User: The target is osmotically inducible protein OsmC from Bacteroidota: MTTANTVYTGELRTSSTHVKSGNELITDAPTDNHGKGETFSPTDLVATALGACMLTVMGIWARRESIDLKDTKVETTKVMASNPRRVAEVHIDFQFPESLQMSDEQWAKMKDVALSCPVAKSLHSDLKQVVNFNQ

The starting nanobody, numbered sequentially along its chain: EVQLVESGGGLVQAGGSLRLSCAASGFTSSNGKSYWYRQAPGKQRVVVASIGGWGFKNYSNSVKGRFTISRDNAKNTVYLQMNSLKPEDTAVYYCARVDATSSSGELHWGQGTQVTVSS

A model of the two together, with the target as the first chain:
């Protein structure tokens, strides 16, 4: 089954349809690359996917442990490099709800789960993943 | 032509305090991710604190509880309040910022300010 169908819609924009659900995702180039900057660029999606993947695997782990991670927040920062133009670093900064209470062992396991998420393991090894759990 | 200028470094006795400032100009956004790094003699440059767009603050374990990062968006300035300083805090302190609307999206660095903590 095809994952998604993507169309170049002009003006450095794309429209992707997730085949199974029918949901749509739009990309735009950044303004410094002659785009309109009105939504996520493709490299913004790369950076955002890392944070989303970490949260997702943490959520799966937390559900099995009967821990509530609702309202956990992540700030994602994309750092570009040149020659070639690429994502050089993705910085992931977590903020957990104040009500969250976990043992040191639970914190260590959750961090390990997050750092081993499928997106983290799939990114180029030269892409530096800078993760702050802010425990 | 973005520019970051640090100030407020100097010589201070152990247990003392300093406040560093980082004035920014030429950036298209005042609420981008901002960092303080430090580089001790013979060591790699490492992050000690950061402040993000939602105002979330992060600290390295070595400075947590002693240093406070803050931001004044009206002045486009980021601060580092350093309390209970130790000789191991001696380093050149650099501010850095990412501006996602800049042409490269790279980290931009100041020239640095020396902090020396005497025992």

All structures and binding outcomes here are computed rather than measured.

Binder Gly52 in CDR2 only grazes target Glu75. Does the Gly52→Arg variant weaken or strengthen the association?

Advisor: It is predicted to weaken it greatly, leaving no reliable pose. Arginine probably needs more room than this site offers.

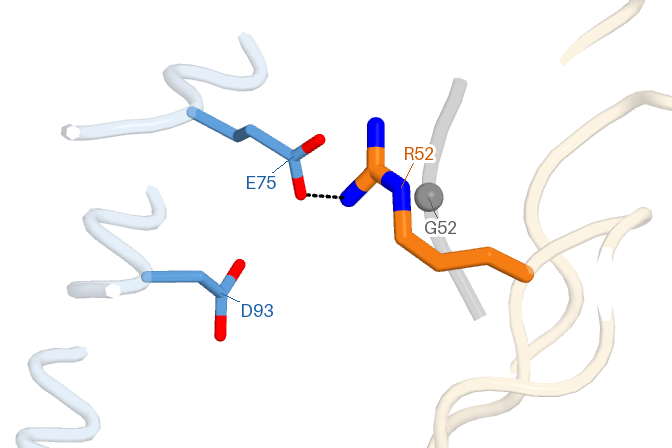
Gly52→Arg near target Glu75 and Asp93, with the old residue gray, the new one orange and target residues blue. These views use one predicted model apiece and draw its polar contacts as dashes; the text goes by what most predictions agree on, which may be fewer bonds.

User: The backbone of binder Lys57 in CDR2 hydrogen-bonds to target Asn134. Is Lys57→Leu favourable or unfavourable?

Advisor: Neither; it looks neutral in the prediction. Leucine only brushes Asn134, suggesting that bond is dispensable.

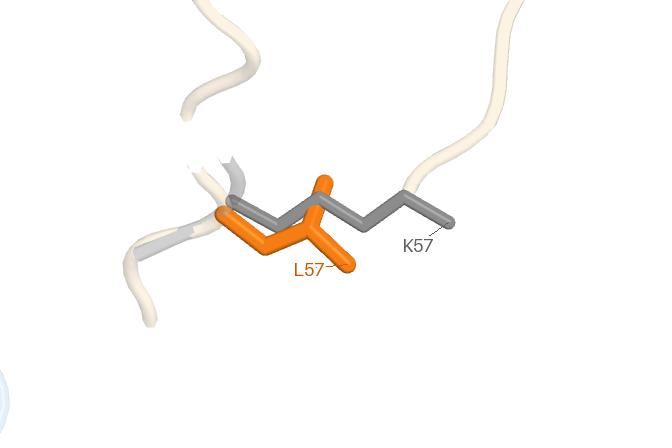
Lys57→Leu, with no target residue close enough to draw.

User: In CDR3, Ser102 has no steady contact, while Gly105 makes a backbone-to-backbone hydrogen bond with target Met80. Does Ser102→Tyr plus Gly105→Val strengthen or weaken the complex?

Advisor: It greatly weakens the modelled complex, and the pose becomes uncertain. Valine may disrupt the backbone pairing, but either mutation could be responsible.

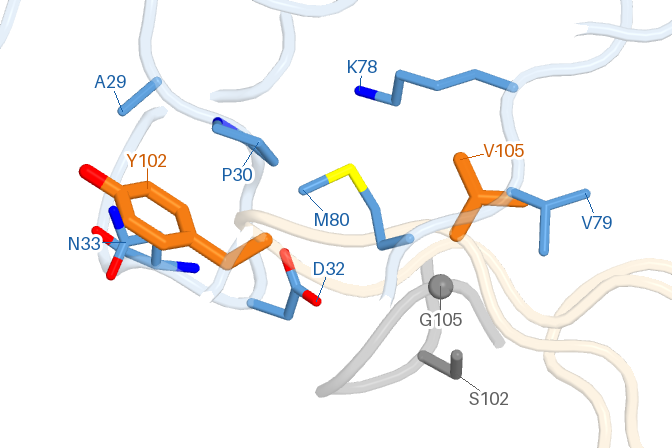
Ser102→Tyr and Gly105→Val laid onto the earlier pose, near target Pro30, Asp32 and Met80.

User: Leu107 in CDR3 rests against target Val79. Does Leu107→Phe weaken or strengthen the association?

Advisor: It is predicted to do neither. Phenylalanine keeps the same contact, so extra hydrophobic bulk seems to add little.

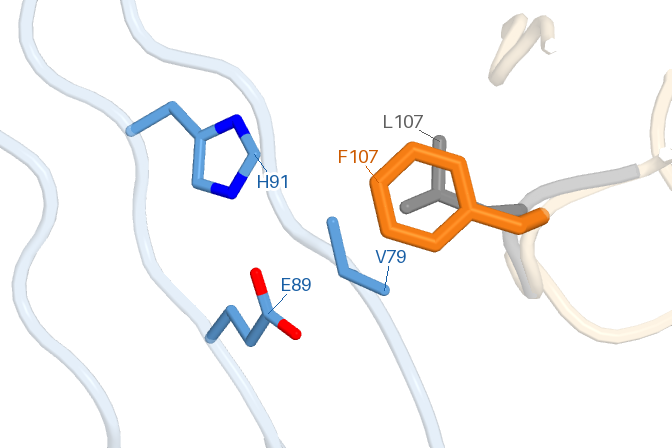
Leu107→Phe near target Val79, Glu89 and His91.

User: Ser103 in CDR3 skims target Asp32 and Arg85. Is Ser103→Arg favourable or unfavourable?

Advisor: Neither, by prediction. Its backbone now hydrogen-bonds to target Arg85, but the added charge finds no steady partner, which may be why little changes.

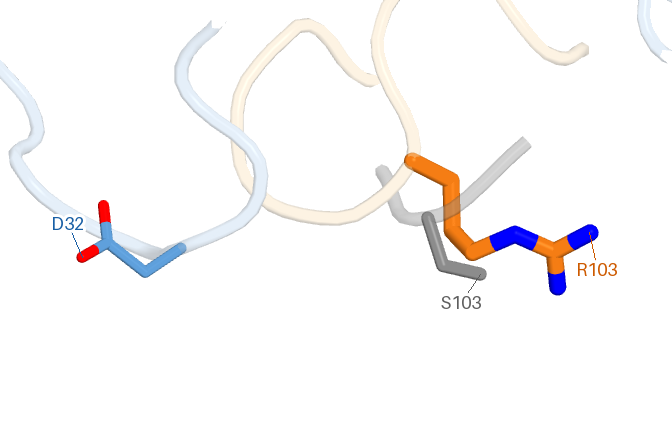
Ser103→Arg near target Asp32.

User: Asn58 in CDR2 hydrogen-bonds to target Asp93 and Asn134 and lies against Asn132. Does Asn58→Ser strengthen or weaken the complex?

Advisor: It strengthens the predicted complex, and this variant becomes the current lead. Serine keeps both hydrogen bonds and settles against Asp93. Binder Lys33 gains a salt bridge to target Glu75, while binder Tyr59 and Lys64 gain hydrogen bonds to target Asn132 and Asn134, respectively. The smaller side chain may let CDR2 fit the target's strands more closely.

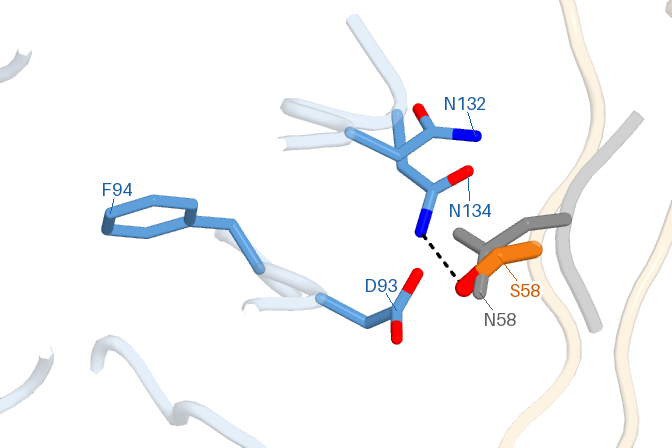
Asn58→Ser near target Asp93, Asn132 and Asn134.

User: Glu106 in CDR3 lies against target Met80 and Ala81 and hydrogen-bonds to the backbone of Ser82. Does Glu106→Lys weaken or strengthen the association?

Advisor: It weakens the predicted association relative to the current lead. Lysine makes no lasting contact, and the lost packing is a plausible cause. Elsewhere, binder Lys33 loses its bridge to target Glu75, and binder Lys64 its hydrogen bond.

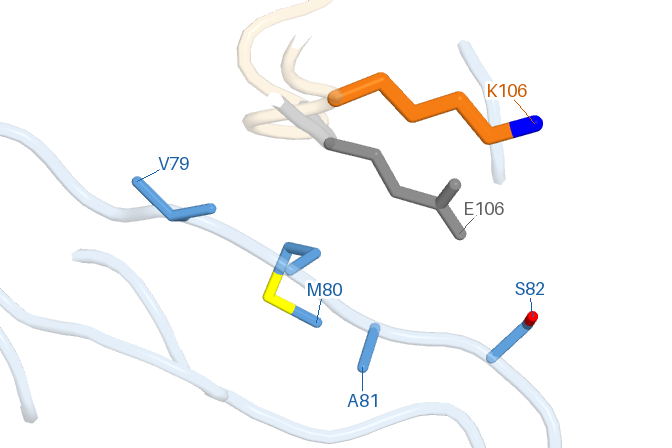
Glu106→Lys near target Met80, Ala81 and Ser82.

User: Is replacing that same glutamate through Glu106→Phe favourable or unfavourable?

Advisor: Neither; predicted binding is about the same, so glutamate stays. The ring covers target Met80 and Ala81 without the Ser82 bond, suggesting that packing matters more here than negative charge.

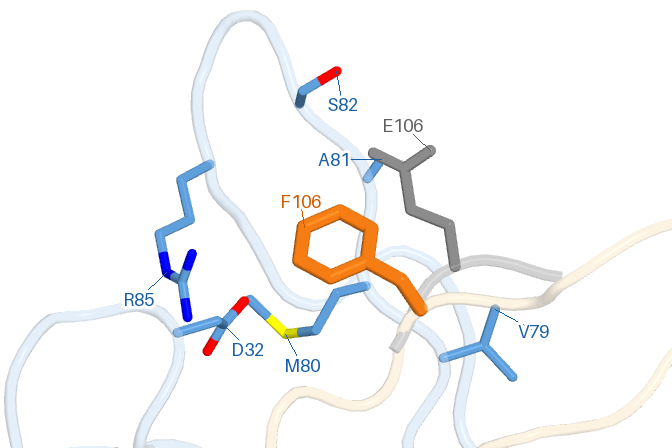
Glu106→Phe near target Met80, Ala81 and Arg85.

User: Tyr35 in CDR1 touches and hydrogen-bonds to target His91, and binder Gly52 grazes target Glu75. Does Tyr35→Gln plus Gly52→Arg strengthen or weaken the complex?

Advisor: It weakens the computed complex severely, with no dependable pose. Gly52→Arg alone does likewise in the starting design, so this says little about glutamine.

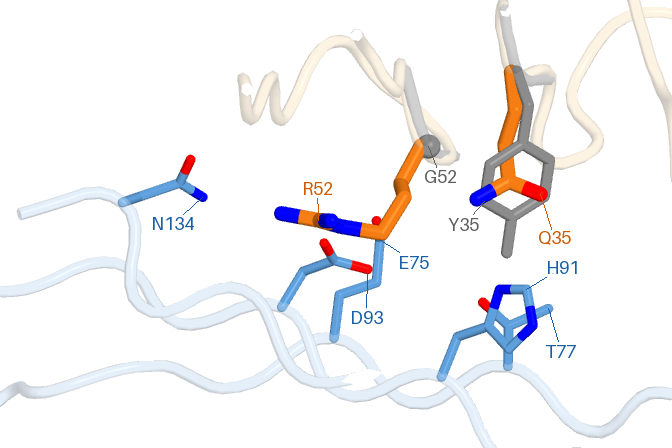
Tyr35→Gln and Gly52→Arg laid onto the earlier pose, near target Glu75, His91 and Asp93.

User: Binder Ser58 hydrogen-bonds to target Asp93 and Asn134. Does Ser58→Arg weaken or strengthen the association?

Advisor: It is expected to weaken it greatly, and no convincing pose emerges. Although its charge complements Asp93, arginine is probably too long for a site that accepts serine and asparagine.

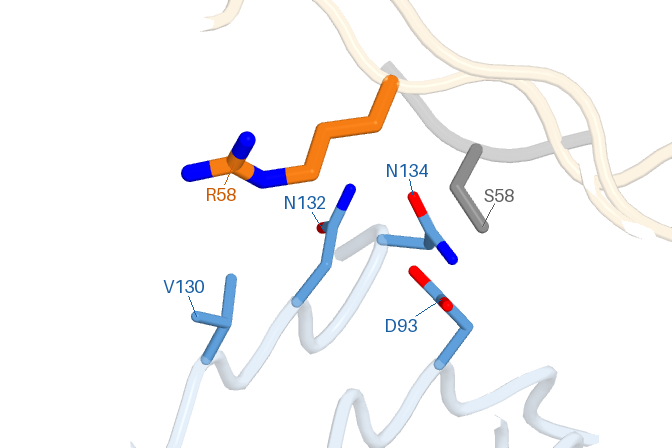
Ser58→Arg near target Asp93, Asn132 and Asn134.

User: At that same serine, is Ser58→Asp favourable or unfavourable?

Advisor: Strongly unfavourable in the prediction, again without a reliable pose. Aspartate is about the size of the tolerated asparagine, so repulsion from target Asp93 is the likelier cause.

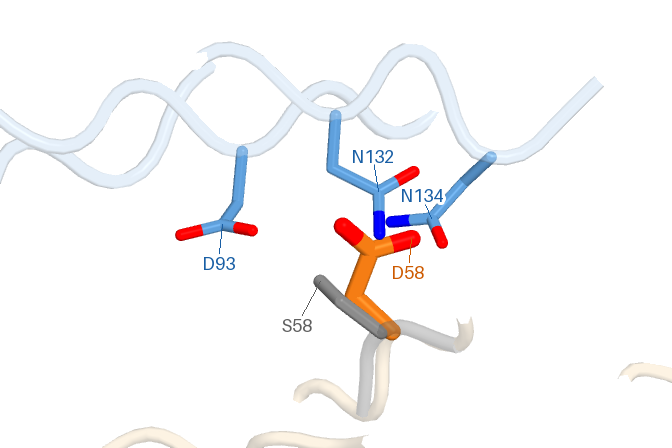
Ser58→Asp laid onto the earlier pose, near target Asp93, Asn132 and Asn134.

User: Binder Tyr35 touches and hydrogen-bonds to target His91, while binder Lys57 now only brushes target Asn134. Does Tyr35→Phe plus Lys57→Arg strengthen or weaken the complex?

Advisor: It weakens the modelled complex. Phenylalanine still touches His91 but lacks the hydrogen bond, and arginine hardly reaches Asn134. The pose shifts, with binder Tyr37 bonding to target Glu89. The missing hydroxyl may be to blame, though neither mutation is isolated.

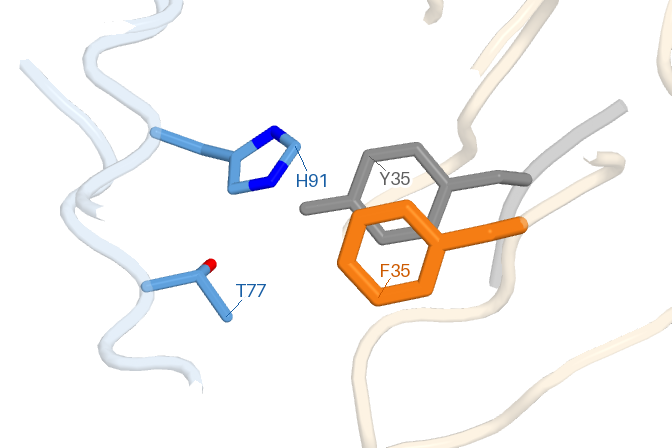
Tyr35→Phe near target Thr77 and His91.

User: Lys33 in CDR1 forms salt bridges with target Glu75 and Asp93 and leans on Thr77. Does Lys33→His weaken or strengthen the association?

Advisor: It sharply weakens the predicted association, and the binder cannot be placed confidently. Shorter and mostly uncharged, histidine probably cannot replace lysine between these acidic residues.

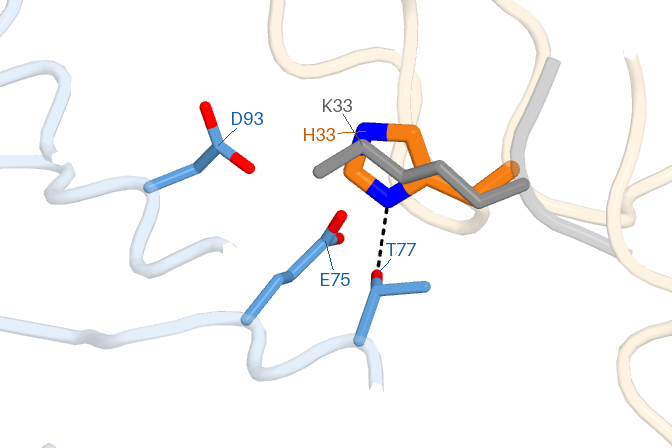
Lys33→His near target Glu75, Thr77 and Asp93.

User: Phe56 in CDR2 contacts target Lys73, Glu75, Asp93, Phe94 and Gln95. Is Phe56→Ile favourable or unfavourable?

Advisor: Strongly favourable for predicted binding, so the current lead now carries Ile56 and Ser58. Isoleucine keeps all those contacts except Lys73. Binder Trp54 gains packing against target Glu75, and binder Ser58 against target Asn132. A compact, branched side chain may fit these strands better, though the contacts alone do not explain so large a gain. The Glu75 bridge of binder Lys33 and the hydrogen bonds of binder Tyr59 and Lys64 disappear, so they seem dispensable.

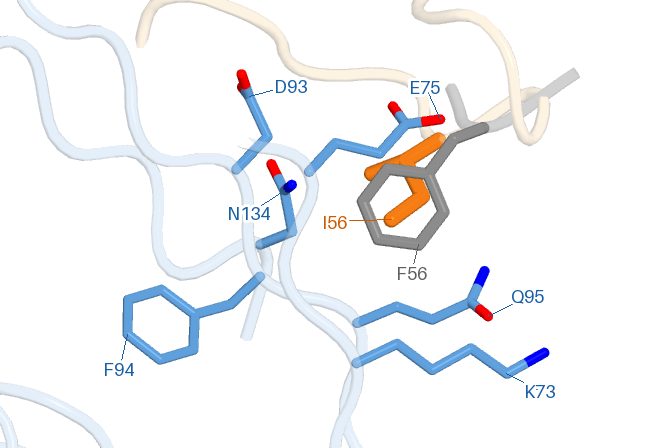
Phe56→Ile near target Lys73, Glu75, Asp93, Phe94 and Gln95.

User: Binder Ser102 still has no steady partner. Does Ser102→Gly strengthen or weaken the complex?

Advisor: It does neither in the prediction. Glycine only skims target Thr31 and Asp32, consistent with a peripheral position.

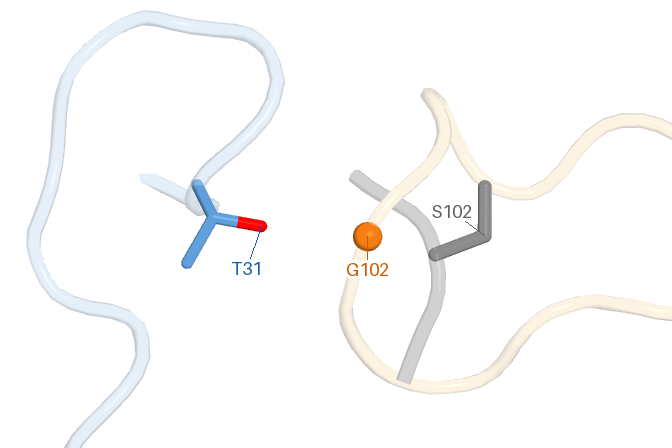
Ser102→Gly near target Thr31.

User: In the current lead, Glu106 rests on target Met80, and Leu107 on target Val79. Does Glu106→Phe plus Leu107→Arg weaken or strengthen the association?

Advisor: It strengthens the predicted association, and both mutations join the current lead. Phenylalanine covers target Met80 and Ala81, while arginine keeps the Val79 contact and adds a salt bridge to target Glu89. Binder Ser104 also meets target Asp32. Since Glu106→Phe alone looks neutral in an earlier lead, the bridge is a plausible cause, but the mutations may act together.

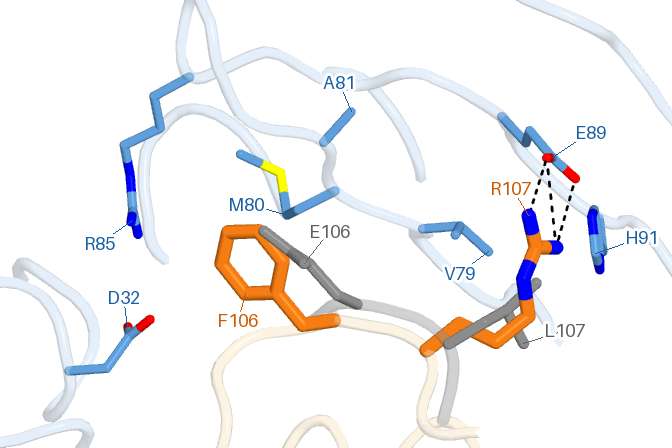
Glu106→Phe and Leu107→Arg near target Val79, Met80, Ala81 and Glu89.

User: Ser104 in CDR3 now sits against target Asp32. Is Ser104→Met favourable or unfavourable?

Advisor: Neither; it is predicted to be neutral. Methionine keeps that contact and adds a backbone hydrogen bond to Asp32, and binder Phe106 reaches target Ser82. These extra loop contacts apparently contribute little.

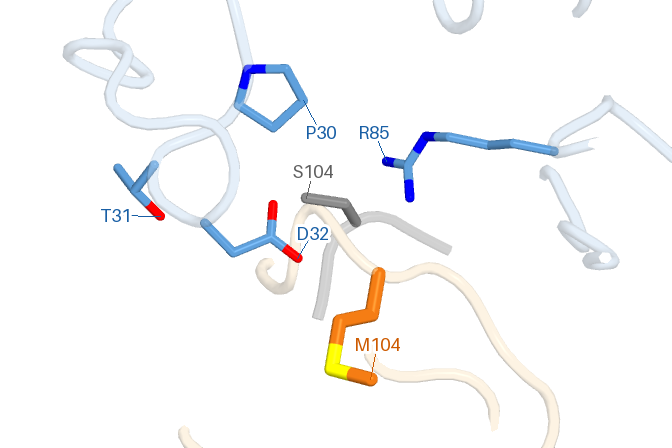
Ser104→Met near target Pro30, Thr31, Asp32 and Arg85.

User: Which design is best overall, and what does this target want from a binder?

Advisor: The best carries Phe56→Ile, Asn58→Ser, Glu106→Phe and Leu107→Arg, and is predicted to bind far better than the start: EVQLVESGGGLVQAGGSLRLSCAASGFTSSNGKSYWYRQAPGKQRVVVASIGGWGIKSYSNSVKGRFTISRDNAKNTVYLQMNSLKPEDTAVYYCARVDATSSSGFRHWGQGTQVTVSS

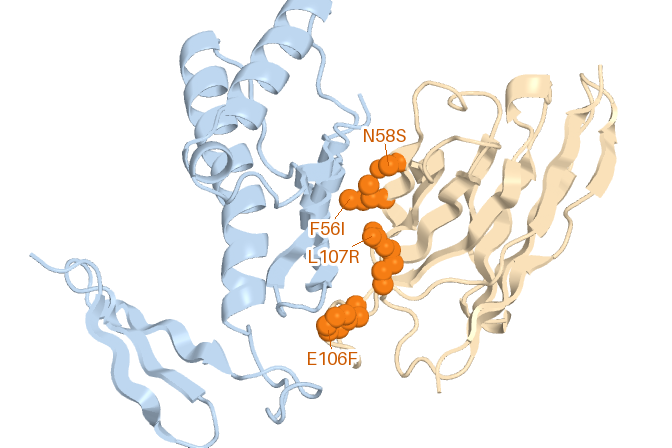
The final complex, with the target pale blue, the binder pale orange and the side chains that differ from the start as orange spheres.

The predictions favour a close fit to the target's strands, with positive charges placed where they can reach its acidic residues. In CDR1, that means Lys33 paired with target Asp93, and probably Tyr35 with its hydroxyl at target His91. In CDR2, they favour compact, hydrophobic Ile56 and small, neutral Ser58, which hydrogen-bonds to target Asp93 and Asn134. In CDR3, they favour a side chain at 106 that lies against target Met80 and Ala81, together with Arg107 spanning target Val79 and Glu89. Binder Gly53, Trp54 and Val98 also make contacts, but no variant probes them.

In the binder, the predictions argue against arginine at 52, arginine or aspartate at 58, histidine at 33 and lysine at 106. Keeping Gly105 for its backbone bond to target Met80 also looks prudent, although that evidence comes from a double mutation.